# Sequence edits in a minibinder against an HTH LytTR-type domain

The target was an HTH LytTR-type domain-containing protein from Cytophagales.

Target sequence: MKQTSISIGGRQNVNPKEVIRLQADINYTRVFLADGKKILVATTLKEIEIRFSAFPKFVRINKSVIINIDCIKYINDEQIIFQNGETLTPSRRRKKAFFAIYHH

Starting binder sequence: MTMRQFKAAIAGQQVEKFLLGFPTKGEQDRIRSKLQVFLDKMAAAGSDAEYEKHRDQLTAAMVKAKEERERQ

Every structure and binding outcome here was predicted, and none was measured.

## Trial 1

The binder edit I10->V/M62->R was classified as strongly affinity-reducing by prediction, and no reliable complex emerged. I10 (helix 1) had contacted target V59, I69 and I101, and M62 (helix 3) target A54 and P56. A shorter side chain or an added charge may have disrupted these nonpolar contacts. The parent sequence, meaning the best design so far, changed only where stated.

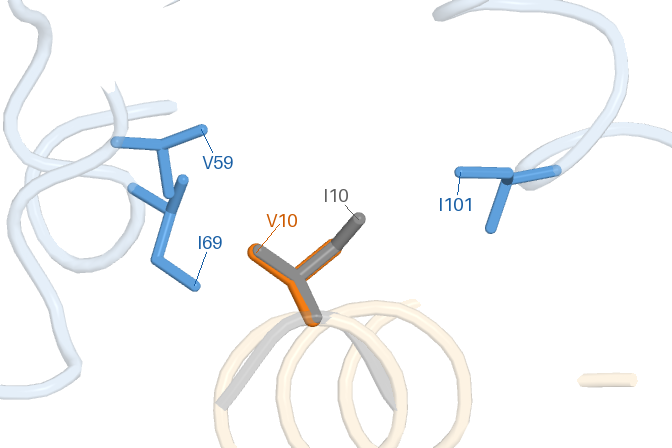
I10->V on the earlier pose beside target V59, I69 and I101, with the old side chain gray, the new one orange and target residues blue. These views use one predicted model apiece and draw its polar contacts as dashes; the discussion ignores those that don't recur across predictions.

## Trial 2

The predicted effect of M3->Q/Q13->F/T59->G on binding was highly detrimental, leaving the pose uncertain. M3 had rested against target I72 and Y102, Q13 had grazed target I101, and T59 had met target F55. Glutamine's polarity or glycine's weak helix propensity could have contributed.

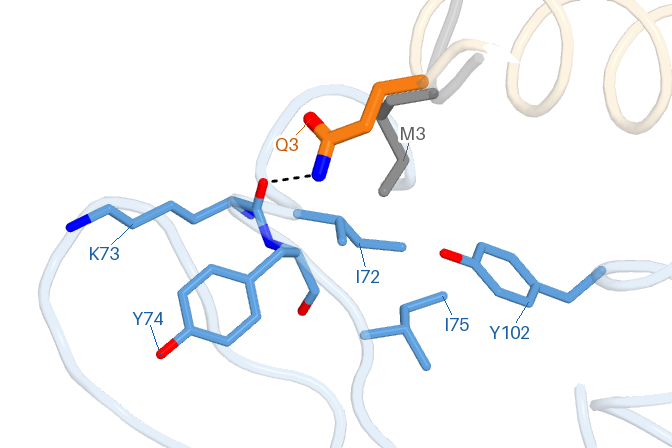
M3->Q with target I72, K73, Y74, I75 and Y102.

## Trial 3

Relative to the parent sequence, Q14->N/D56->R was predicted to bind far worse and could not be placed reliably. Q14 had contacted target P56 and V59 and hydrogen-bonded to the F58 backbone, whereas binder D56 had no consistent partner. Asparagine, one methylene shorter, may not have reached that backbone.

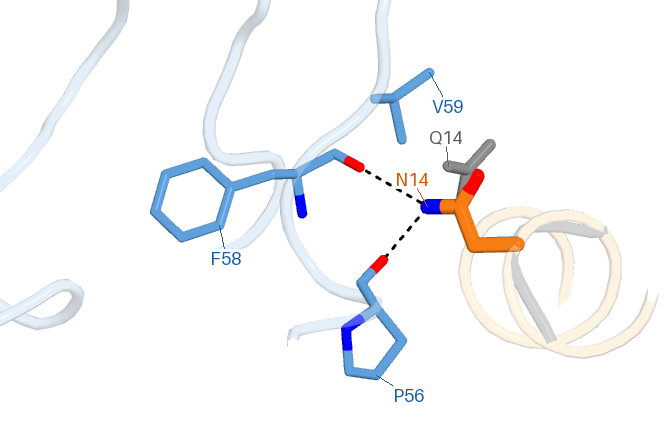
Q14->N with target P56, F58 and V59.

## Trial 4

In the K17->H/Y51->K/T59->M variant, predicted recognition of the target was much poorer, and the pose shifted. H17 exchanged a salt bridge with target E49 for packing around E49, F52, S53 and F58, plus backbone hydrogen bonds. K51 lost a marginal contact with target D70, and M59 moved from target F55 to P56 and K57. The gains apparently did not offset the lost bridge and lost contacts of binder M3, F6 and K7.

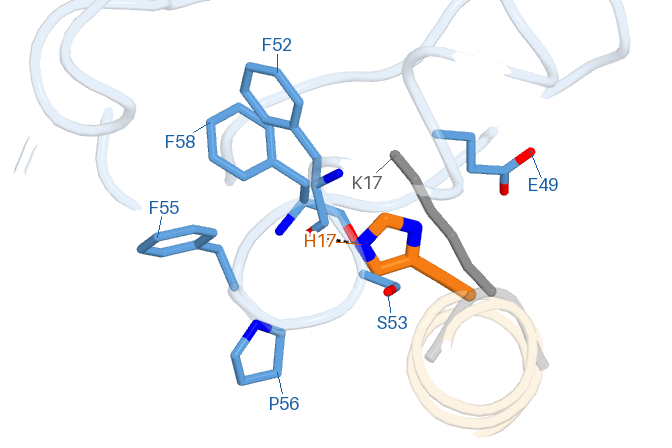
K17->H, with the old binder on the new pose, beside target E49, F52, S53, F55, P56 and F58.

## Trial 5

K7->M/Y51->L was predicted to be strongly affinity-reducing and gave no dependable pose. K7 had lain against target I69 and D70 and hydrogen-bonded to the I72 backbone. Methionine's side chain cannot donate such a bond, a plausible cost, although Y51's light contact with target D70 was also at stake.

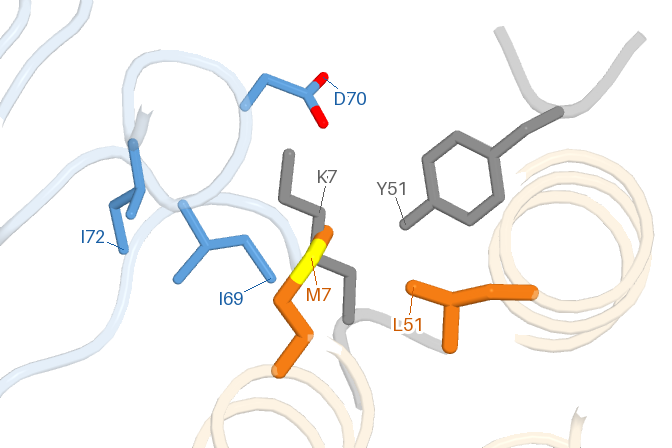
K7->M and Y51->L with target I69, D70 and I72.

## Trial 6

The modelled effect of F6->Y/F18->T/V63->M on binding was severely detrimental, with no trustworthy complex. F6 had nestled among target I75, F98, I101 and Y102, a hydrophobic cluster that may not accommodate a hydroxyl. The edits also altered the side chains covering target A54 (binder F18) and F55 (binder V63).

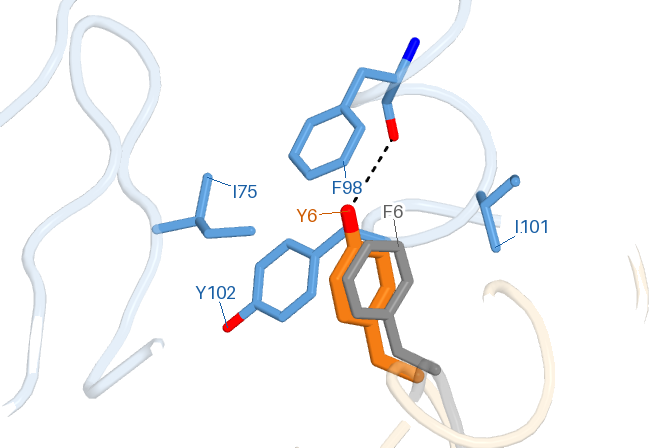
F6->Y with target I75, F98, I101 and Y102.

## Trial 7

Compared with the parent sequence, K7->E/R30->A/R55->E was expected to bind much worse, and its placement was unresolved. K7 and R55 had both adjoined target D70, R55 through a salt bridge, while R30 had no stable contact. Two new acids near D70, one replacing K7's hydrogen-bond donor, may have been unfavorable together.

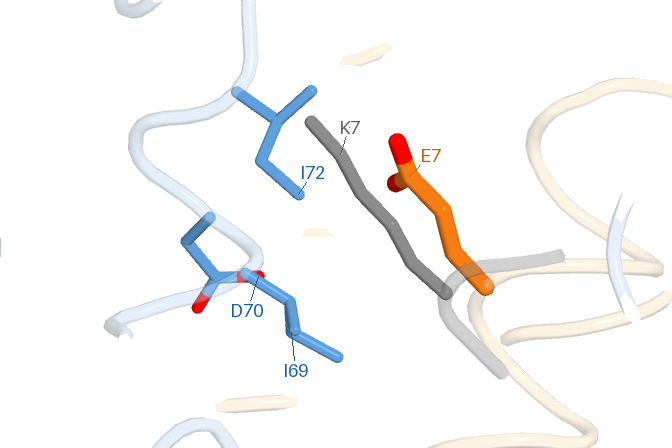
K7->E on the earlier pose with target I69, D70 and I72.

## Trial 8

For A11->L/L58->H, computed recognition was far poorer than for the parent sequence. L11 made fuller contact with target P56 and I69 than alanine had, but H58 lost leucine's contact with P56. Binder Q14 also lost P56 and its bond to the target F58 backbone, and F18 left target A54. These losses probably outweighed the gain.

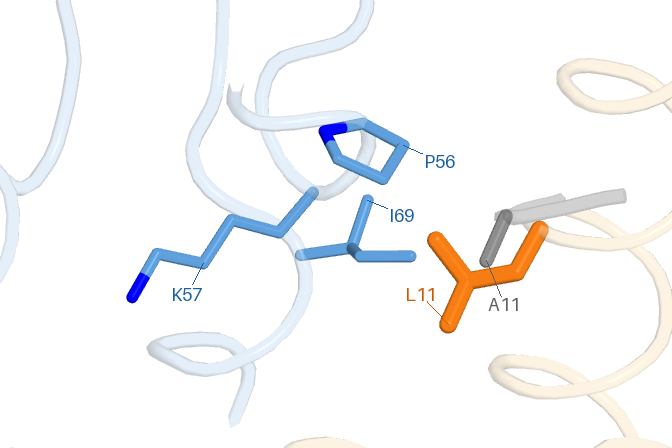
A11->L with target P56, K57 and I69.

## Trial 9

F6->E/K7->D/I10->E was classified as strongly affinity-reducing in the prediction, which yielded no credible pose. The original residues had covered the target's hydrophobic surface around I69, I75, F98 and I101. Burying carboxylates there would likely be costly, as would an aspartate beside target D70.

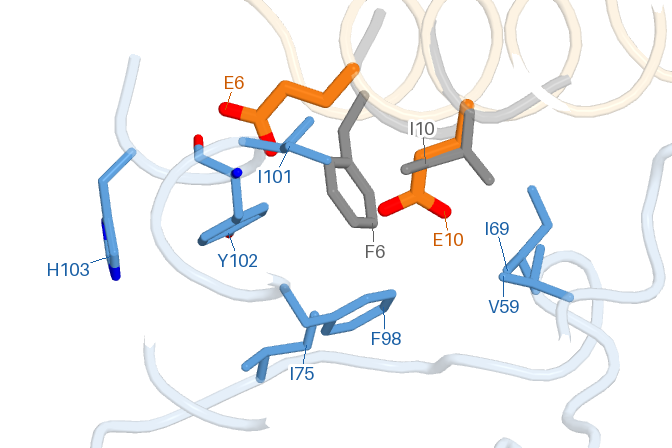
F6->E and I10->E on the earlier pose with target V59, I69, I75, F98, I101, Y102 and H103.

## Trial 10

The predicted effect of A11->M/G21->M/M62->A on binding was favorable, and this variant became the parent sequence. M11 reached across target P56, K57 and I69, where alanine had only brushed P56 and I69. M21 lightly met target S53, and A62 kept target A54 but gave up P56. Binder Y51 gained a hydrogen bond to target D70, and K66 a contact with A54. Flexible M11 may have filled spare space, though its contribution was not isolated.

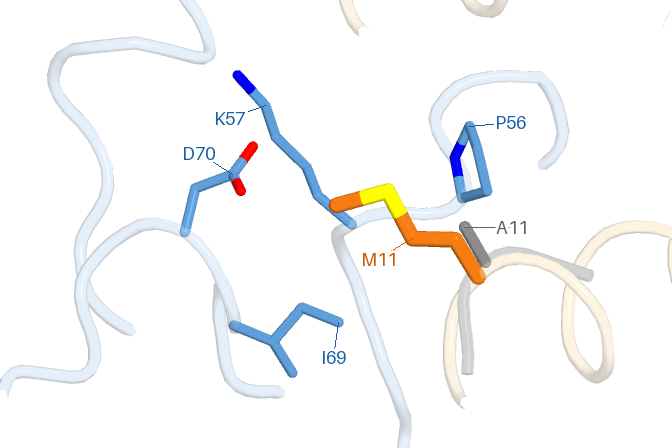
A11->M with target P56, K57, I69 and D70.

## Trial 11

Against the new parent sequence, I10->W/Q13->V/Y51->N was predicted to bind far worse, with no well-defined pose. I10 had fitted among target I69, F98 and I101, where tryptophan may be too bulky. Q13's contact with target I101 and Y51's bond to target D70 may also have suffered from shorter side chains.

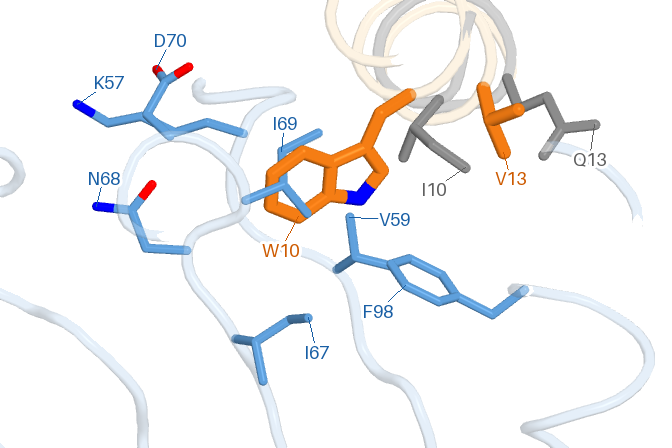
I10->W and Q13->V on the earlier pose with target K57, V59, I67, N68, I69, D70 and F98.

## Trial 12

In the Y51->W/R55->P/T59->V variant, modelled recognition was much poorer and the binding position uncertain. Y51 and R55 had made polar contacts with target D70, and T59 had touched target F55. Proline lacks a backbone NH and may have distorted helix 3, which carried all three positions.

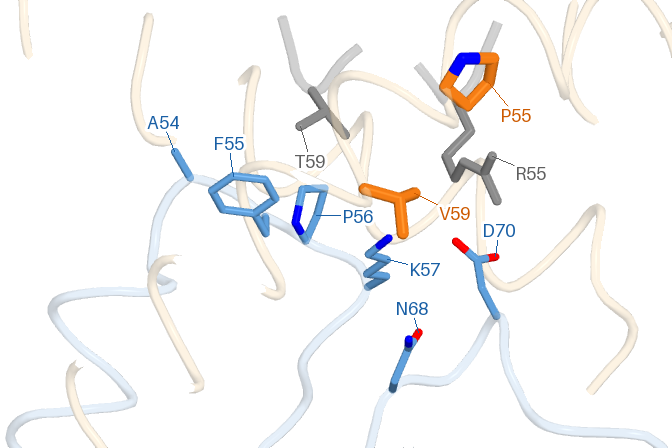
T59->V and R55->P on the earlier pose with target A54, F55, P56, K57, N68 and D70.

## Trial 13

The predicted classification of F6->H/F18->S was strongly affinity-reducing, and no reliable arrangement was found. F6 had occupied the target's I75, F98, I101 and Y102 cluster, and F18 had covered target S53 and A54. Smaller, more polar side chains probably buried less hydrophobic surface.

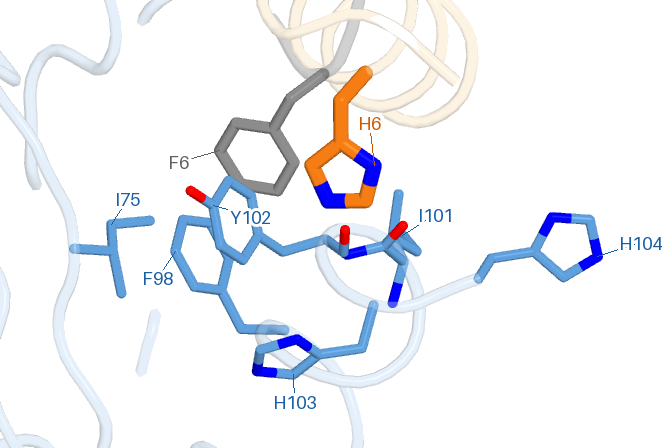
F6->H on the earlier pose with target I75, F98, I101, Y102, H103 and H104.

## Trial 14

The computed effect of V15->I/K66->W on binding was roughly neutral, so the parent sequence stayed. I15 preserved valine's contact with target P56. W66 kept target A54 but lost hydrogen bonds to S53 and the I50 and R51 backbone, and binder I10 lost target F98. The contacts did not explain why these losses were tolerated.

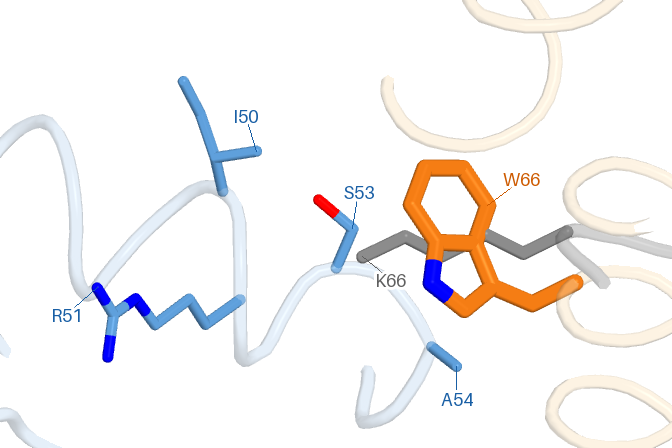
K66->W with target I50, R51, S53 and A54.

## Trial 15

Relative to the parent sequence, D40->E/T59->D was predicted to bind better, and both edits were carried forward. D59 retained threonine's contact with target F55 and added a salt bridge to target K57. Position 40 (helix 2) had no consistent contact either way, so the bridge was the likelier cause, despite binder R55 now lying near the like-charged target K17.

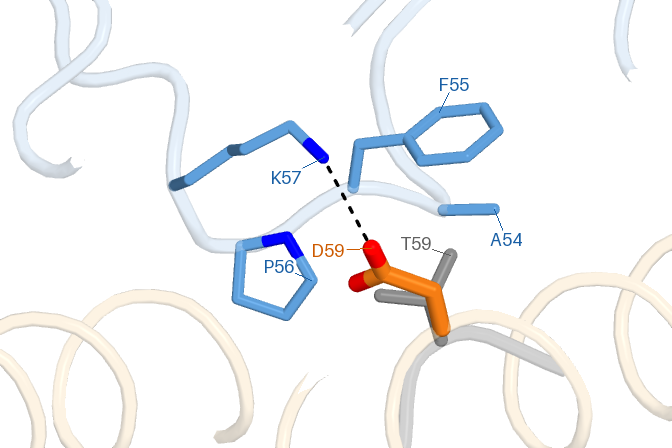
T59->D with target A54, F55, P56 and K57.

## Trial 16

With P23->K/Y51->F/K64->R, predicted recognition about equalled that of the parent sequence, which was retained. Positions 23 and 64 made no lasting target contact before or after. F51 lost the hydrogen bond to target D70, and binder K66 its bond to the target R51 backbone, suggesting that neither was essential.

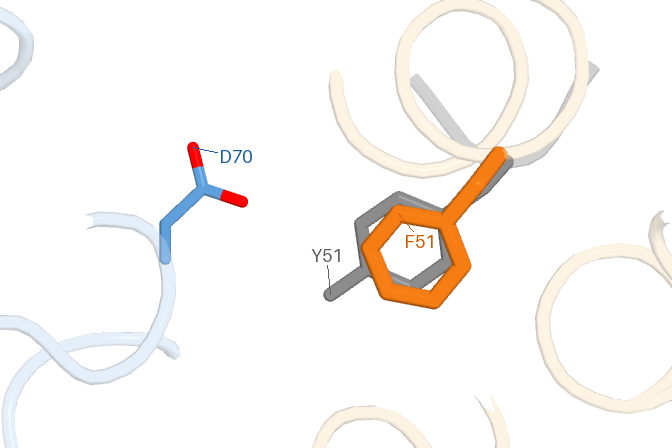
Y51->F with target D70.

## Trial 17

Y51->F/R55->E/A61->L was predicted to be affinity-enhancing and became the parent sequence. R55 had bridged to target D70 but sat near target K17 and K57. E55 instead bridged to K57, while remaining near the like-charged D70, and binder E52 gained a bridge to target K17. F51 only skimmed D70, and L61, like alanine, had no regular partner. Better charge matching was a plausible cause. R55->E had also appeared in trial 7, but alongside K7->E and in a different parent sequence.

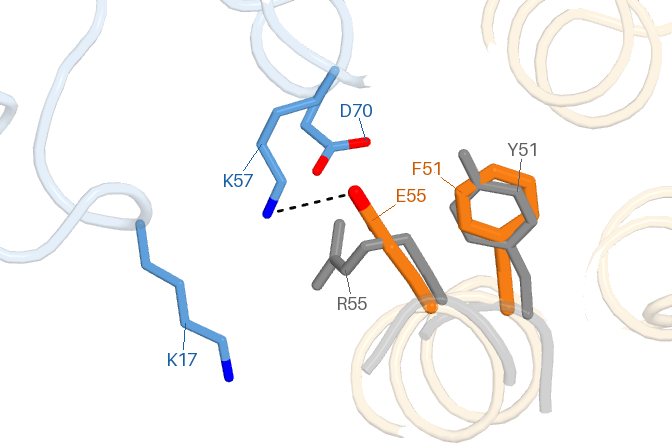
R55->E and Y51->F with target K17, K57 and D70.

## Trial 18

The expected effect of M11->Q/Q14->L on binding was highly detrimental, and the complex was poorly defined. M11 had spanned target P56, K57 and I69, and Q14 had bonded to the target F58 backbone. The edits put an amide at a largely nonpolar contact and removed one from a hydrogen-bonding site, and either may have mattered.

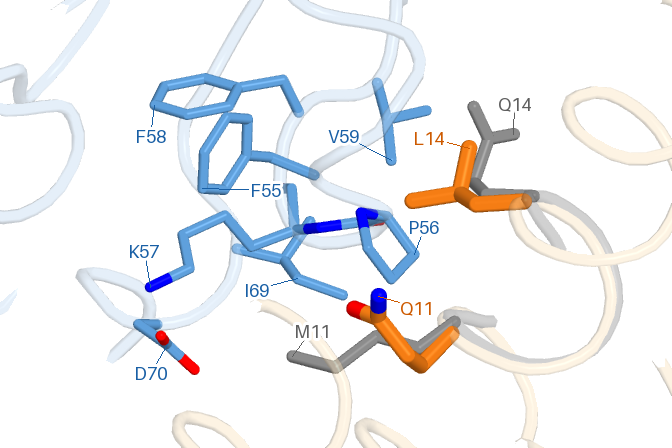
Q14->L and M11->Q on the earlier pose with target F55, P56, K57, F58, V59, I69 and D70.

## Trial 19

Compared with the parent sequence, K7->P/M11->I/E55->R was predicted to bind far worse and lacked a convincing pose. Proline could not replace K7's bonds to the target D70 and I72 backbone and may have bent helix 1. Isoleucine offered less reach than M11, and arginine put a positive charge where E55 had paired with target K57.

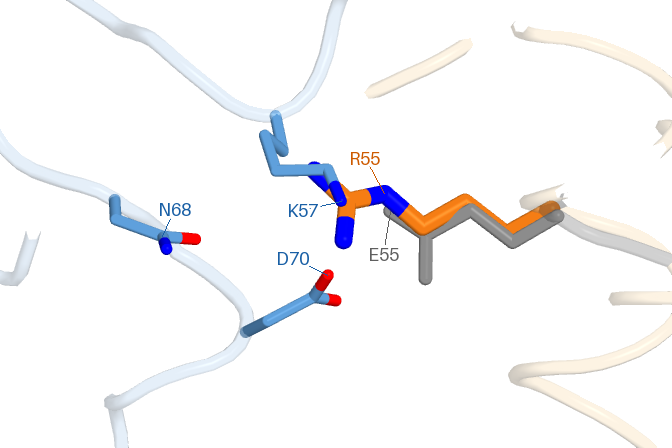
E55->R on the earlier pose with target K57, N68 and D70.

## Final design and target preferences

The best design came from trial 17 and combined A11->M/G21->M/D40->E/Y51->F/R55->E/T59->D/A61->L/M62->A. It was predicted to bind far better than the starting design, with a confidently modelled interface.

Final binder sequence: MTMRQFKAAIMGQQVEKFLLMFPTKGEQDRIRSKLQVFLEKMAAAGSDAEFEKHEDQLDALAVKAKEERERQ

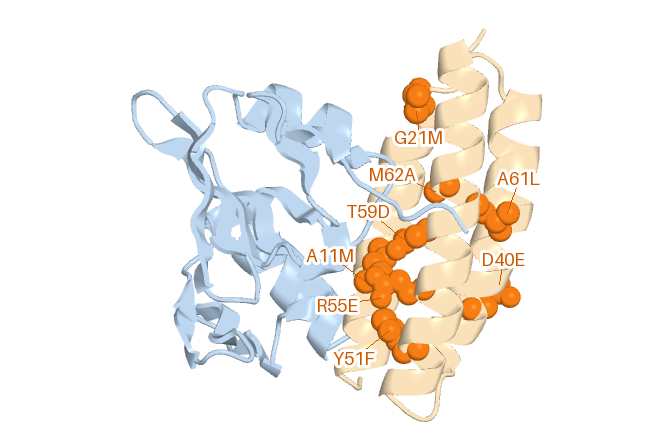
The final complex, with the target pale blue, the binder pale orange and side chains that differ from the start shown as orange spheres.

Because every trial combined edits, preferences at single positions remain inferences. On helix 1, the predictions favored hydrophobic M3, F6 and I10 against the target surface formed by I69, I72, I75, F98, I101 and Y102, with flexible M11 over target P56 and F18 over A54. They also favored keeping binder K7 and Q14 as hydrogen-bond partners for the target backbone, and binder K17 opposite target E49.

On helix 3, the predictions favored acidic side chains: E55 and D59 facing target K57, and E52 and D56 facing target K17. Small nonpolar A62 and V63 met target A54 and F55, while the hydrogen bonds of binder Y51 and K66 appeared dispensable. Variants with polar or resized side chains at binder positions 6 and 10, replacements of K7 or Q14, or proline within either contacting helix were all predicted to bind far worse, making these the changes to avoid.